# Fitting a nanobody to a DUF4332 domain-containing protein

A protein surface that mixes leucines with glutamines, arginines and lysines poses a double problem. A binder has to cover the nonpolar side chains closely, yet leave the polar groups beside them either a partner or access to water. The target here, a DUF4332 domain-containing protein from Cyanobacteriota, presented such a surface on its helices and adjoining loops.

Target sequence: MPSNSIQLRNWPIEQLPGISNQQQQQLKALNIFTTLDLLRMTRSQSARLQLAQQLNSHPKHVNKWSALAKLACLPSVGCQYCGLLLHAGISSPQQLALLPVAQLHAQLKRLHVKLMQRPDLSPDTAQVSQWITEAKQLCS

Starting nanobody: QLQLVESGGGLVQAGGSMRLSCAASGTISDVLMGWHRQAPGKQRELVAKIFETLTFYDDSVKGRFTISRDNTKNTVYLQMNSLKVEDTAVYYCAAFVIDGDVTRYWGQGTQVTVSS

Predicted starting complex, target first:
Amino acid sequence: MPSNSIQLRNWPIEQLPGISNQQQQQLKALNIFTTLDLLRMTRSQSARLQLAQQLNSHPKHVNKWSALAKLACLPSVGCQYCGLLLHAGISSPQQLALLPVAQLHAQLKRLHVKLMQRPDLSPDTAQVSQWITEAKQLCS
Amino acid sequence: QLQLVESGGGLVQAGGSMRLSCAASGTISDVLMGWHRQAPGKQRELVAKIFETLTFYDDSVKGRFTISRDNTKNTVYLQMNSLKVEDTAVYYCAAFVIDGDVTRYWGQGTQVTVSS
Repeated sequence: MPSNSIQLRNWPIEQLPGISNQQQQQLKALNIFTTLDLLRMTRSQSARLQLAQQLNSHPKHVNKWSALAKLACLPSVGCQYCGLLLHAGISSPQQLALLPVAQLHAQLKRLHVKLMQRPDLSPDTAQVSQWITEAKQLCS
Repeated sequence: QLQLVESGGGLVQAGGSMRLSCAASGTISDVLMGWHRQAPGKQRELVAKIFETLTFYDDSVKGRFTISRDNTKNTVYLQMNSLKVEDTAVYYCAAFVIDGDVTRYWGQGTQVTVSS
């Protein structure tokens, strides 16, 4: 059944949060144009270290970008929510797939209160459930 | 390329316990690991998954089975307690990786037979 499968969504690299214009140009010069290109170039710790060296960048930045790219591949998360999830301590679809909906929803609401003072803008339970359902389907 | 080898299966009486092991040929600390099982005439079904400190269990085994891992040995375990005849199956270790695509690795399987 094709209706139950999830395909990885691919994004232009410039849509990921937290990558400067200079860093975007450097990635493109290495033929990294999309989030899936980035994931292919960061398959291992050694690959991430090599890319960081090529960019003259700290490896922590490459690790962060790789985590954002993995999360953005979920269609309902995308580039819109990958940053929020990473800030909340979720760094991959594999992790997301194992979290209870109520736990993640409460965690995100506390984050919105603490940092943004806008709990009304926190994603609701239905949206969190959609993220987790998609992660489970991807990792099934 | 990750290789997975299960061990620890065999024959056990109902109510008994058994521990399965899955040795991986490489680092598993950032890999979603799991156990699946396939009973005769049935489809392979999920038993348990582990990623970092997070675990998931199928309802049929919750409270009786425990998944764990030792990252220094690249080994995943399945502790099975209070075994029932319906737990009889071939148990497979699995690994799931996302690195530009979704890649699944499977072990050869180990037979668990629970006698009444």

All structures and binding changes were computed, and none was measured in the laboratory. Residues are numbered sequentially along each chain, without an antibody numbering scheme. Each candidate changed the nanobody's binding loops (CDR1, CDR2 or CDR3) and was compared with the template, meaning the best design up to that point.

## 1. Asp99 to Gln

Modelled with the target, the Asp99 to Gln variant was seemingly a weaker binder and was set aside. In CDR3, Asp99 had rested against target Arg43 and made a backbone hydrogen bond with it. The variant could not be placed reliably, so the value of a negative charge there remained an inference.

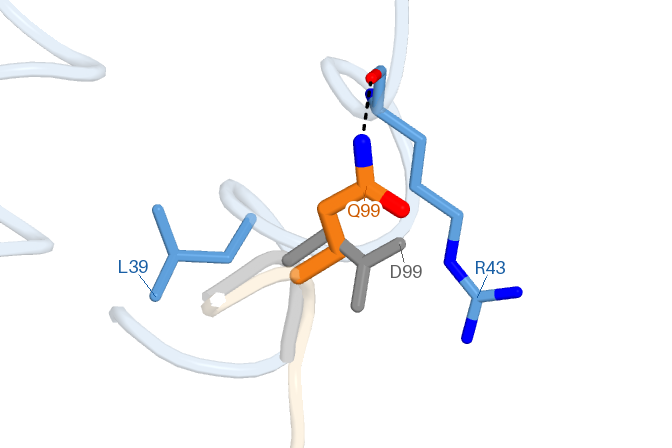
Asp99 to Gln is shown with the old side chain in gray, the new one in orange, and target Leu39 and Arg43 in blue. Only one of the repeated predictions is pictured each time, with dashes for its possible hydrogen bonds; the text follows the consensus of the predictions, so the two can differ.

## 2. Phe96 to Tyr

Changing Phe96 to Tyr was expected to weaken binding greatly, and the template stood. This CDR3 ring had only grazed target Gln94 and Cys139. The added hydroxyl may have lacked room or a partner, but there was no dependable structure to show it.

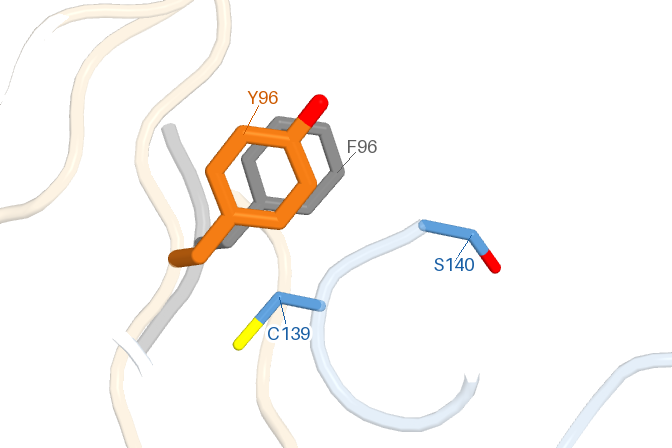
Phe96 to Tyr is shown with target Cys139 and Ser140.

## 3. Phe56 to Glu

Set against the template, the Phe56 to Glu variant was far superior in predicted binding. In CDR2, phenylalanine had hardly reached target Leu98. Glutamate lay against that leucine and formed a salt bridge with target Lys136. It probably suited both neighbours, offering methylene groups to one and a carboxylate to the other. Glu56 was carried forward.

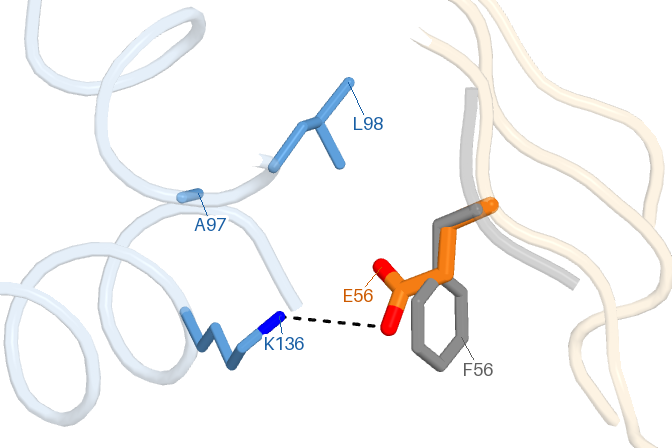
Phe56 to Glu is shown with target Ala97, Leu98 and Lys136.

## 4. Val31 to Ala

The model estimated that Val31 to Ala did not change binding, so valine stayed. Neither side chain held a lasting target contact from this CDR1 position. Elsewhere, binder Leu32 gained contact with target Leu98, while binder Lys49 lost its hydrogen bond to the backbone of target Cys139.

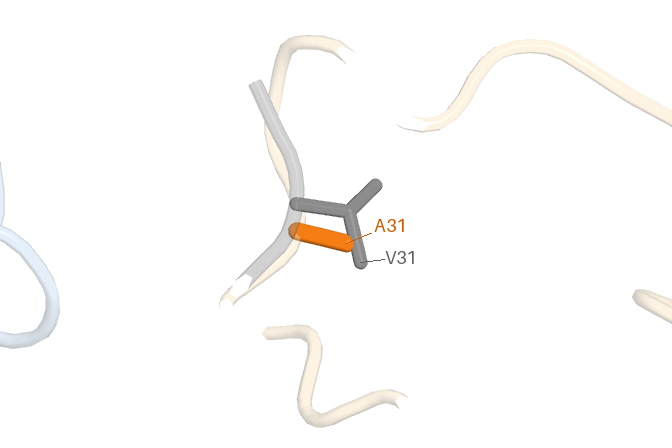
Val31 to Ala is shown with no target residue near enough to draw.

## 5. Asp30 to Gly

When Asp30 was changed to Gly, predicted binding went down, and the candidate was dropped. The CDR1 aspartate had lightly touched target Arg48, whereas glycine brushed target Gln94. Lost charge attraction or a more flexible loop could account for the decline.

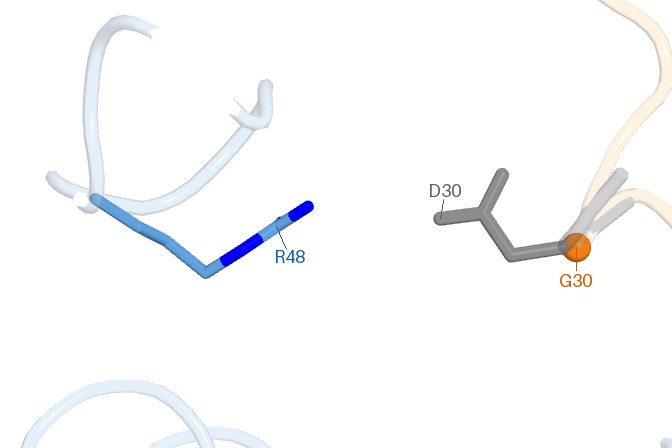
Asp30 to Gly is shown with target Arg48.

## 6. Gly100 to Leu and Val102 to Ile

With Gly100 to Leu and Val102 to Ile, the modelled nanobody appeared a much weaker binder and was not kept. In CDR3, Gly100 had skimmed target Leu8, Leu36, Leu39 and Arg40, while Val102 lay against target Leu8 and Leu138. Both changes added bulk, which suggested crowding, but no reliable complex emerged and neither could be singled out.

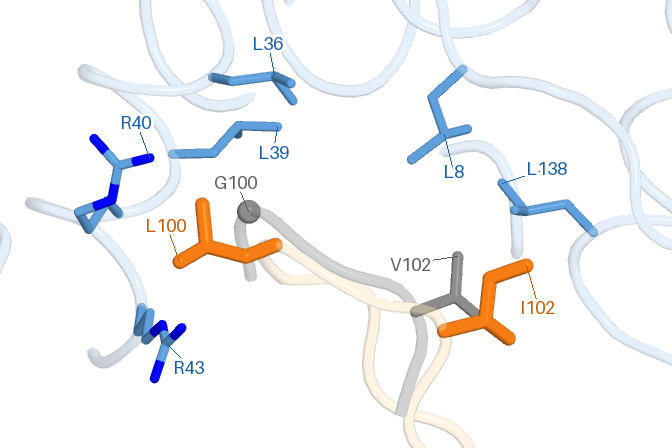
Gly100 to Leu and Val102 to Ile are shown with target Leu8, Leu36, Leu39, Arg40, Arg43 and Leu138.

## 7. Asp99 to Ile and Asp101 to Ile

Together, Asp99 to Ile and Asp101 to Ile were expected to weaken binding sharply, so both aspartates stayed. Position 99 still met target Arg43, and position 101 still grazed target Leu8. Binder Ile98 gained target Leu138, while binder Val102 lost target Leu8. These small shifts explained little, and removing two negative charges near the target's arginines was a likelier cause.

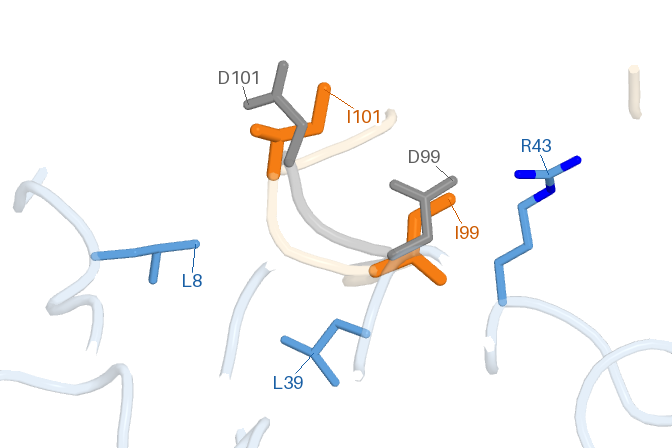
Asp99 to Ile and Asp101 to Ile are shown with target Leu8, Leu39 and Arg43.

## 8. Val97 to Phe and Ile98 to Tyr

The candidate combining Val97 to Phe and Ile98 to Tyr was superior to the template in predicted binding and replaced it. Ile98 had covered target Pro93 and Gln94, whereas the larger tyrosine reached target Leu8, Leu39, Lys70, Cys73 and Leu138. Position 97 gave up its faint touch on target Gln94.

Nearby, binder Asp101 gained salt bridges with target Arg40 and Arg43, and binder Val102 left target Leu8 and Leu138. The new contacts offered a plausible explanation, although Phe97 could also have helped by shaping the loop.

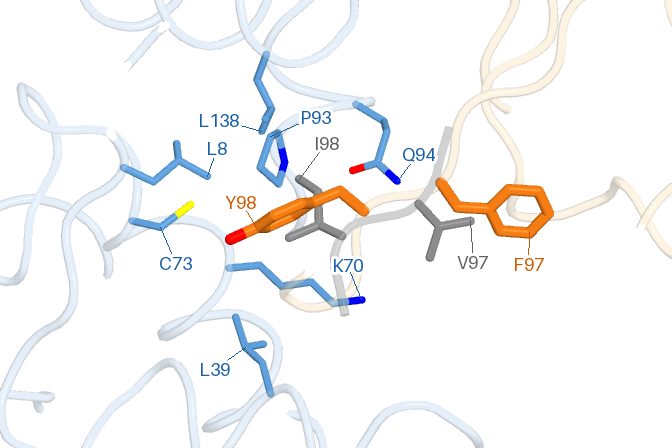
Val97 to Phe and Ile98 to Tyr are shown with target Leu8, Leu39, Lys70, Cys73, Pro93, Gln94 and Leu138.

## 9. Arg104 to Lys

By the model's estimate, Arg104 to Lys diminished binding, and arginine was retained. Both CDR3 residues hydrogen-bonded to the backbone of target Ser140, so the contacts did not explain the loss. Arginine's broad guanidinium group may have suited the end of the target chain better than a single amino group.

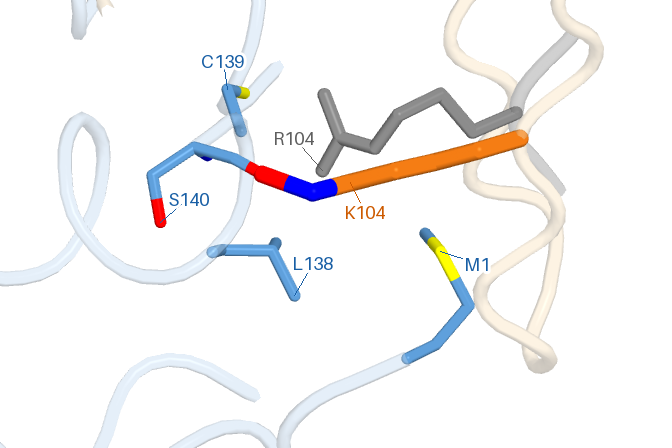
Arg104 to Lys is shown with target Met1, Leu138, Cys139 and Ser140.

## 10. Phe96 to Tyr and Asp99 to Asn

Once Phe96 to Tyr and Asp99 to Asn were applied, computed binding fell steeply, and neither was kept. Phe96 had by now settled against target Gln94, Leu138 and Cys139, but tyrosine only skimmed Gln94, Cys139 and Ser140. Asn99 preserved the contact with target Arg43.

Binder Leu54 lost target Gln95 and binder Tyr98 lost target Leu39 and Cys73, although binder Val102 regained target Leu138. Candidate 2 made Tyr96 a suspect, but the lost charge at position 99 could have contributed.

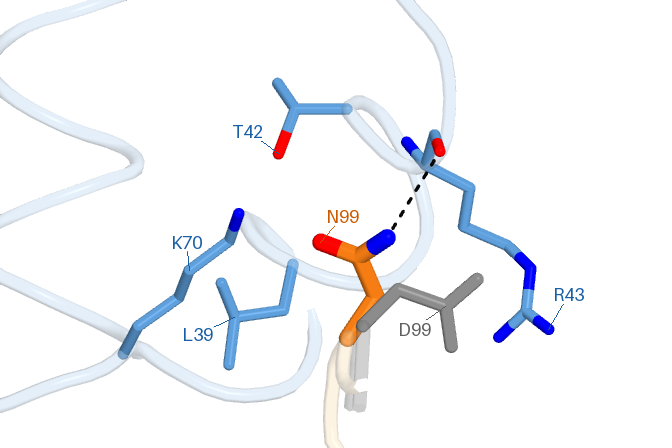
Asp99 to Asn is shown with target Leu39, Thr42, Arg43 and Lys70.

## 11. Phe96 to Leu

In the modelled complex, the Phe96 to Leu variant seemed no different as a binder, and the template stood. Of the ring's target partners, Gln94, Leu138 and Cys139, leucine kept only Cys139. Binder Tyr98 lost target Leu39 and Cys73 but hydrogen-bonded to the backbone of target Lys70, and binder Val102 reached target Leu138. The gains and losses may have cancelled.

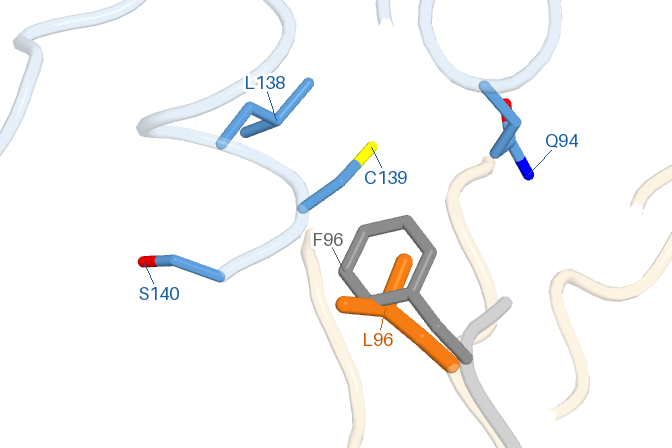
Phe96 to Leu is shown with target Gln94, Leu138, Cys139 and Ser140.

## 12. Tyr98 to Ile and Asp101 to Glu

Tyr98 to Ile with Asp101 to Glu was expected to leave binding about as it was, and the pair was not adopted. Ile98 kept target Leu8 and Leu138 while exchanging Leu39, Lys70 and Cys73 for Pro93 and Gln94. Glu101 merely grazed target Leu8, without the salt bridges to target Arg40 and Arg43. Binder Val102 returned to target Leu8 and Leu138, so nonpolar packing perhaps made up the difference.

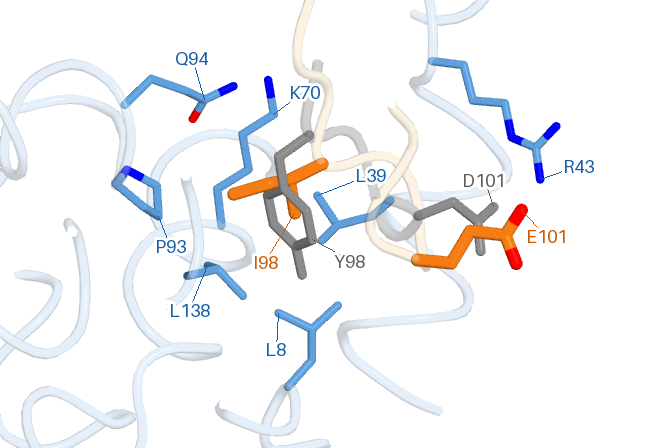
Tyr98 to Ile and Asp101 to Glu are shown with target Leu8, Leu39, Arg43, Lys70, Pro93, Gln94 and Leu138.

## 13. Leu54 to Thr and Arg104 to His

Compared with the template, the candidate carrying Leu54 to Thr and Arg104 to His was far inferior in predicted binding and was discarded. In CDR2, Leu54 had spanned target Gln95, Leu98 and Leu99, but the shorter threonine reached only Leu98. His104 kept the hydrogen bond to the backbone of target Ser140, though histidine is mostly uncharged at neutral pH. Reduced packing, lost charge or both could have been responsible.

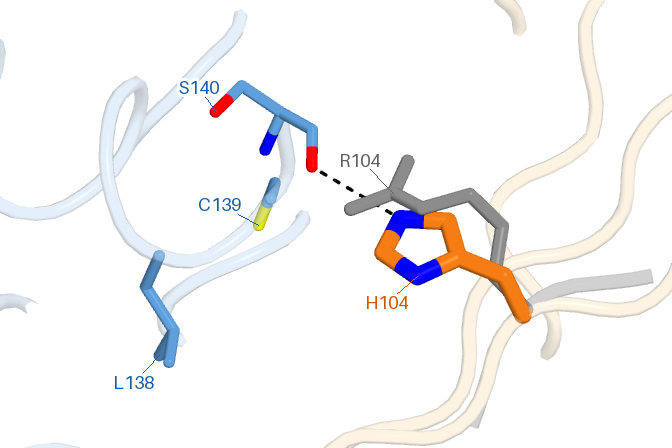
Arg104 to His is shown with target Leu138, Cys139 and Ser140.

## 14. Val31 to Ala

On the current template, the model estimated that Val31 to Ala boosted binding, and Ala31 was carried forward. Neither residue engaged the target steadily, and binder Lys49 again lost its bond to the backbone of target Cys139, so the contacts did not explain the gain. The same change had been neutral before Phe97 and Tyr98 arrived, which suggested an indirect effect that depended on CDR3.

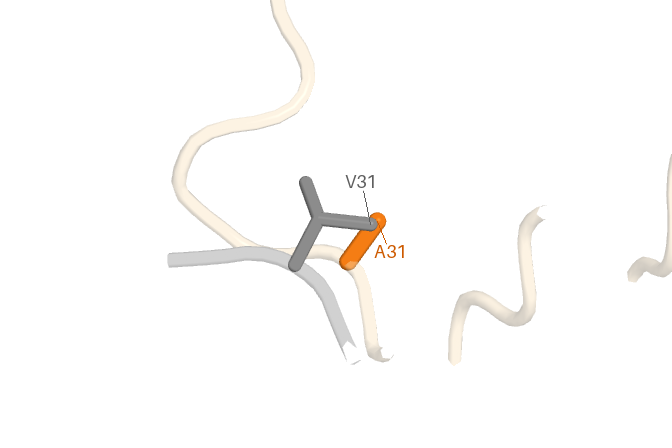
Val31 to Ala is shown with no target residue within drawing range.

## 15. Phe96 to Leu and Tyr98 to Ile

When Phe96 to Leu and Tyr98 to Ile were applied together, predicted binding went up, giving a new template. Leu96 kept target Cys139 but released Gln94 and Leu138. Tyr98 had been lying against target Leu8, Lys70, Pro93 and Leu138, whereas isoleucine met Pro93, Gln94 and Leu138.

Binder Asp101 lost its salt bridges to target Arg40 and Arg43, but binder Asp30 gained one to target Arg48, and binder Val102 recovered target Leu8 and Leu138. Each change had earlier appeared in a neutral candidate, so the benefit probably depended on their combination or on the surrounding sequence.

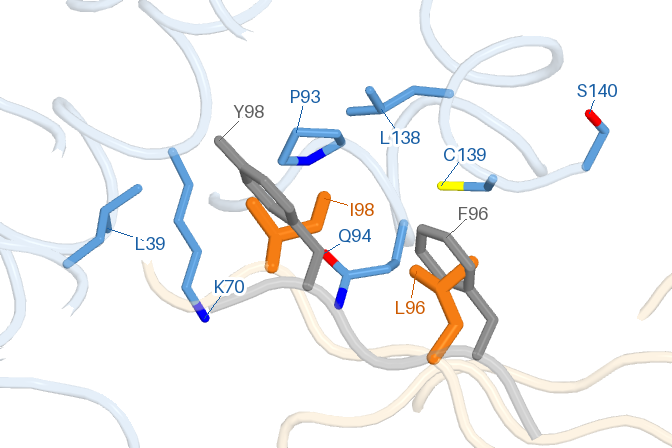
Phe96 to Leu and Tyr98 to Ile are shown with target Leu39, Lys70, Pro93, Gln94, Leu138, Cys139 and Ser140.

## 16. Gly100 to Met

The modelled Gly100 to Met variant appeared to be a weaker binder, so glycine stayed. Glycine had sat just within reach of target Leu8, Leu36, Leu39 and Arg40, while methionine pressed against Arg40 alone. The firmer contact may have cost the loop a close approach or a backbone shape that glycine allowed.

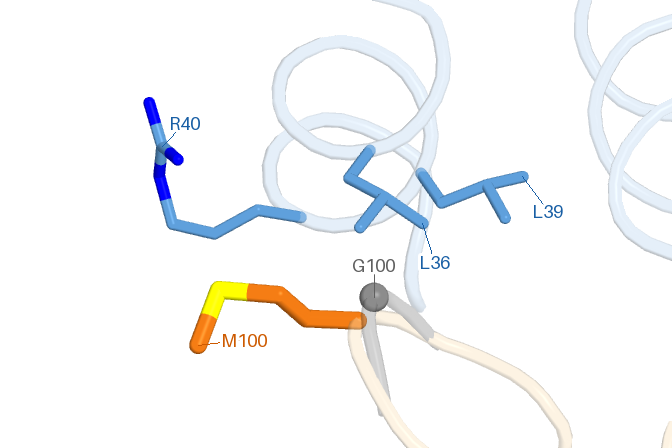
Gly100 to Met is shown with target Leu36, Leu39 and Arg40.

## 17. Ile98 to Val

Ile98 to Val was expected to weaken binding and was not kept. Shorter by one carbon, valine held target Gln94 and Leu138 but lost Pro93, and binder Val102 slipped off target Leu8. Valine was apparently too small for a position that had accepted isoleucine and tyrosine.

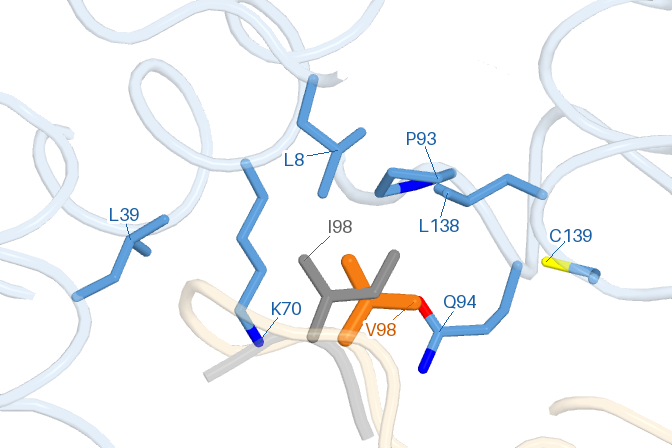
Ile98 to Val is shown with target residues including Leu8, Pro93, Gln94 and Leu138.

## 18. Phe97 to Gly and Gly100 to Arg

Against the template, the candidate with Phe97 to Gly and Gly100 to Arg was far inferior in computed binding and was rejected. Phe97 had brushed target Gln94, and Gly100 had bordered target Leu8, Leu36, Leu39 and Arg40. No trustworthy arrangement was obtained for the variant. A loosened loop and a bulky positive group near target Arg40 were both possible causes.

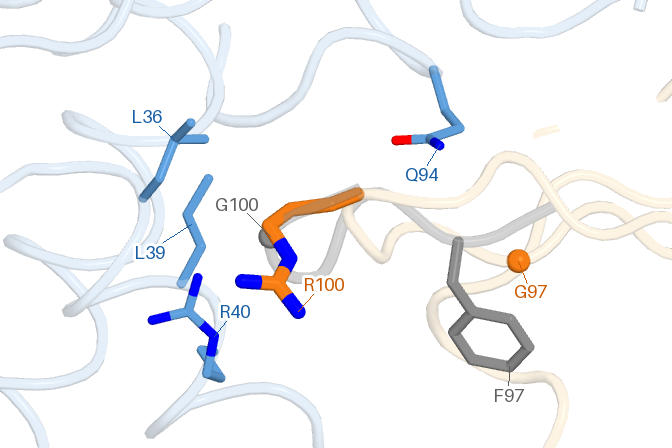
Phe97 to Gly and Gly100 to Arg are shown with target Leu36, Leu39, Arg40 and Gln94.

## The resulting design

Candidate 15 was the best overall, with predicted binding far better than that of the starting nanobody and a confidently modelled interface. It carried Val31 to Ala, Phe56 to Glu, Phe96 to Leu and Val97 to Phe, with position 98 back at isoleucine.

Final sequence: QLQLVESGGGLVQAGGSMRLSCAASGTISDALMGWHRQAPGKQRELVAKIFETLTEYDDSVKGRFTISRDNTKNTVYLQMNSLKVEDTAVYYCAALFIDGDVTRYWGQGTQVTVSS

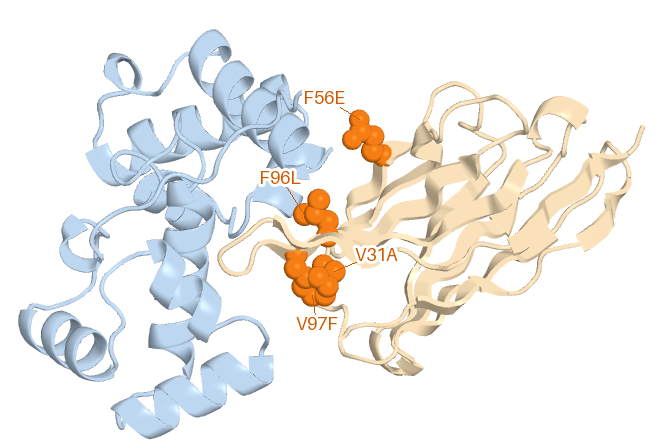
The whole final complex is shown with the target in pale blue, the binder in pale orange, and side chains that differ from the start as orange spheres.

## What the target wants from a binder

The predictions favored nonpolar packing bordered by complementary charges. Binder Leu32, Phe51 and Leu54 together covered target Gln94, Gln95, Leu98, Leu99 and Cys139. In CDR3, Leu96 met target Cys139, while Ile98 and Val102 shared target Leu138 and reached Pro93 and Leu8, respectively.

The clearest single gain came from binder Glu56, opposite target Lys136. The predictions also favored binder Asp30 near target Arg48, binder Asp99 beside target Arg43, and binder Arg104 at the backbone of target Leu138 and Ser140. Small alanine at binder position 31 helped in only one of two backgrounds, so context mattered.

In the binder, the predictions argued against tyrosine at 96, valine at 98, lysine at 104, removing the negative charge at 30 or 99, and replacing Gly100 with a bulky side chain.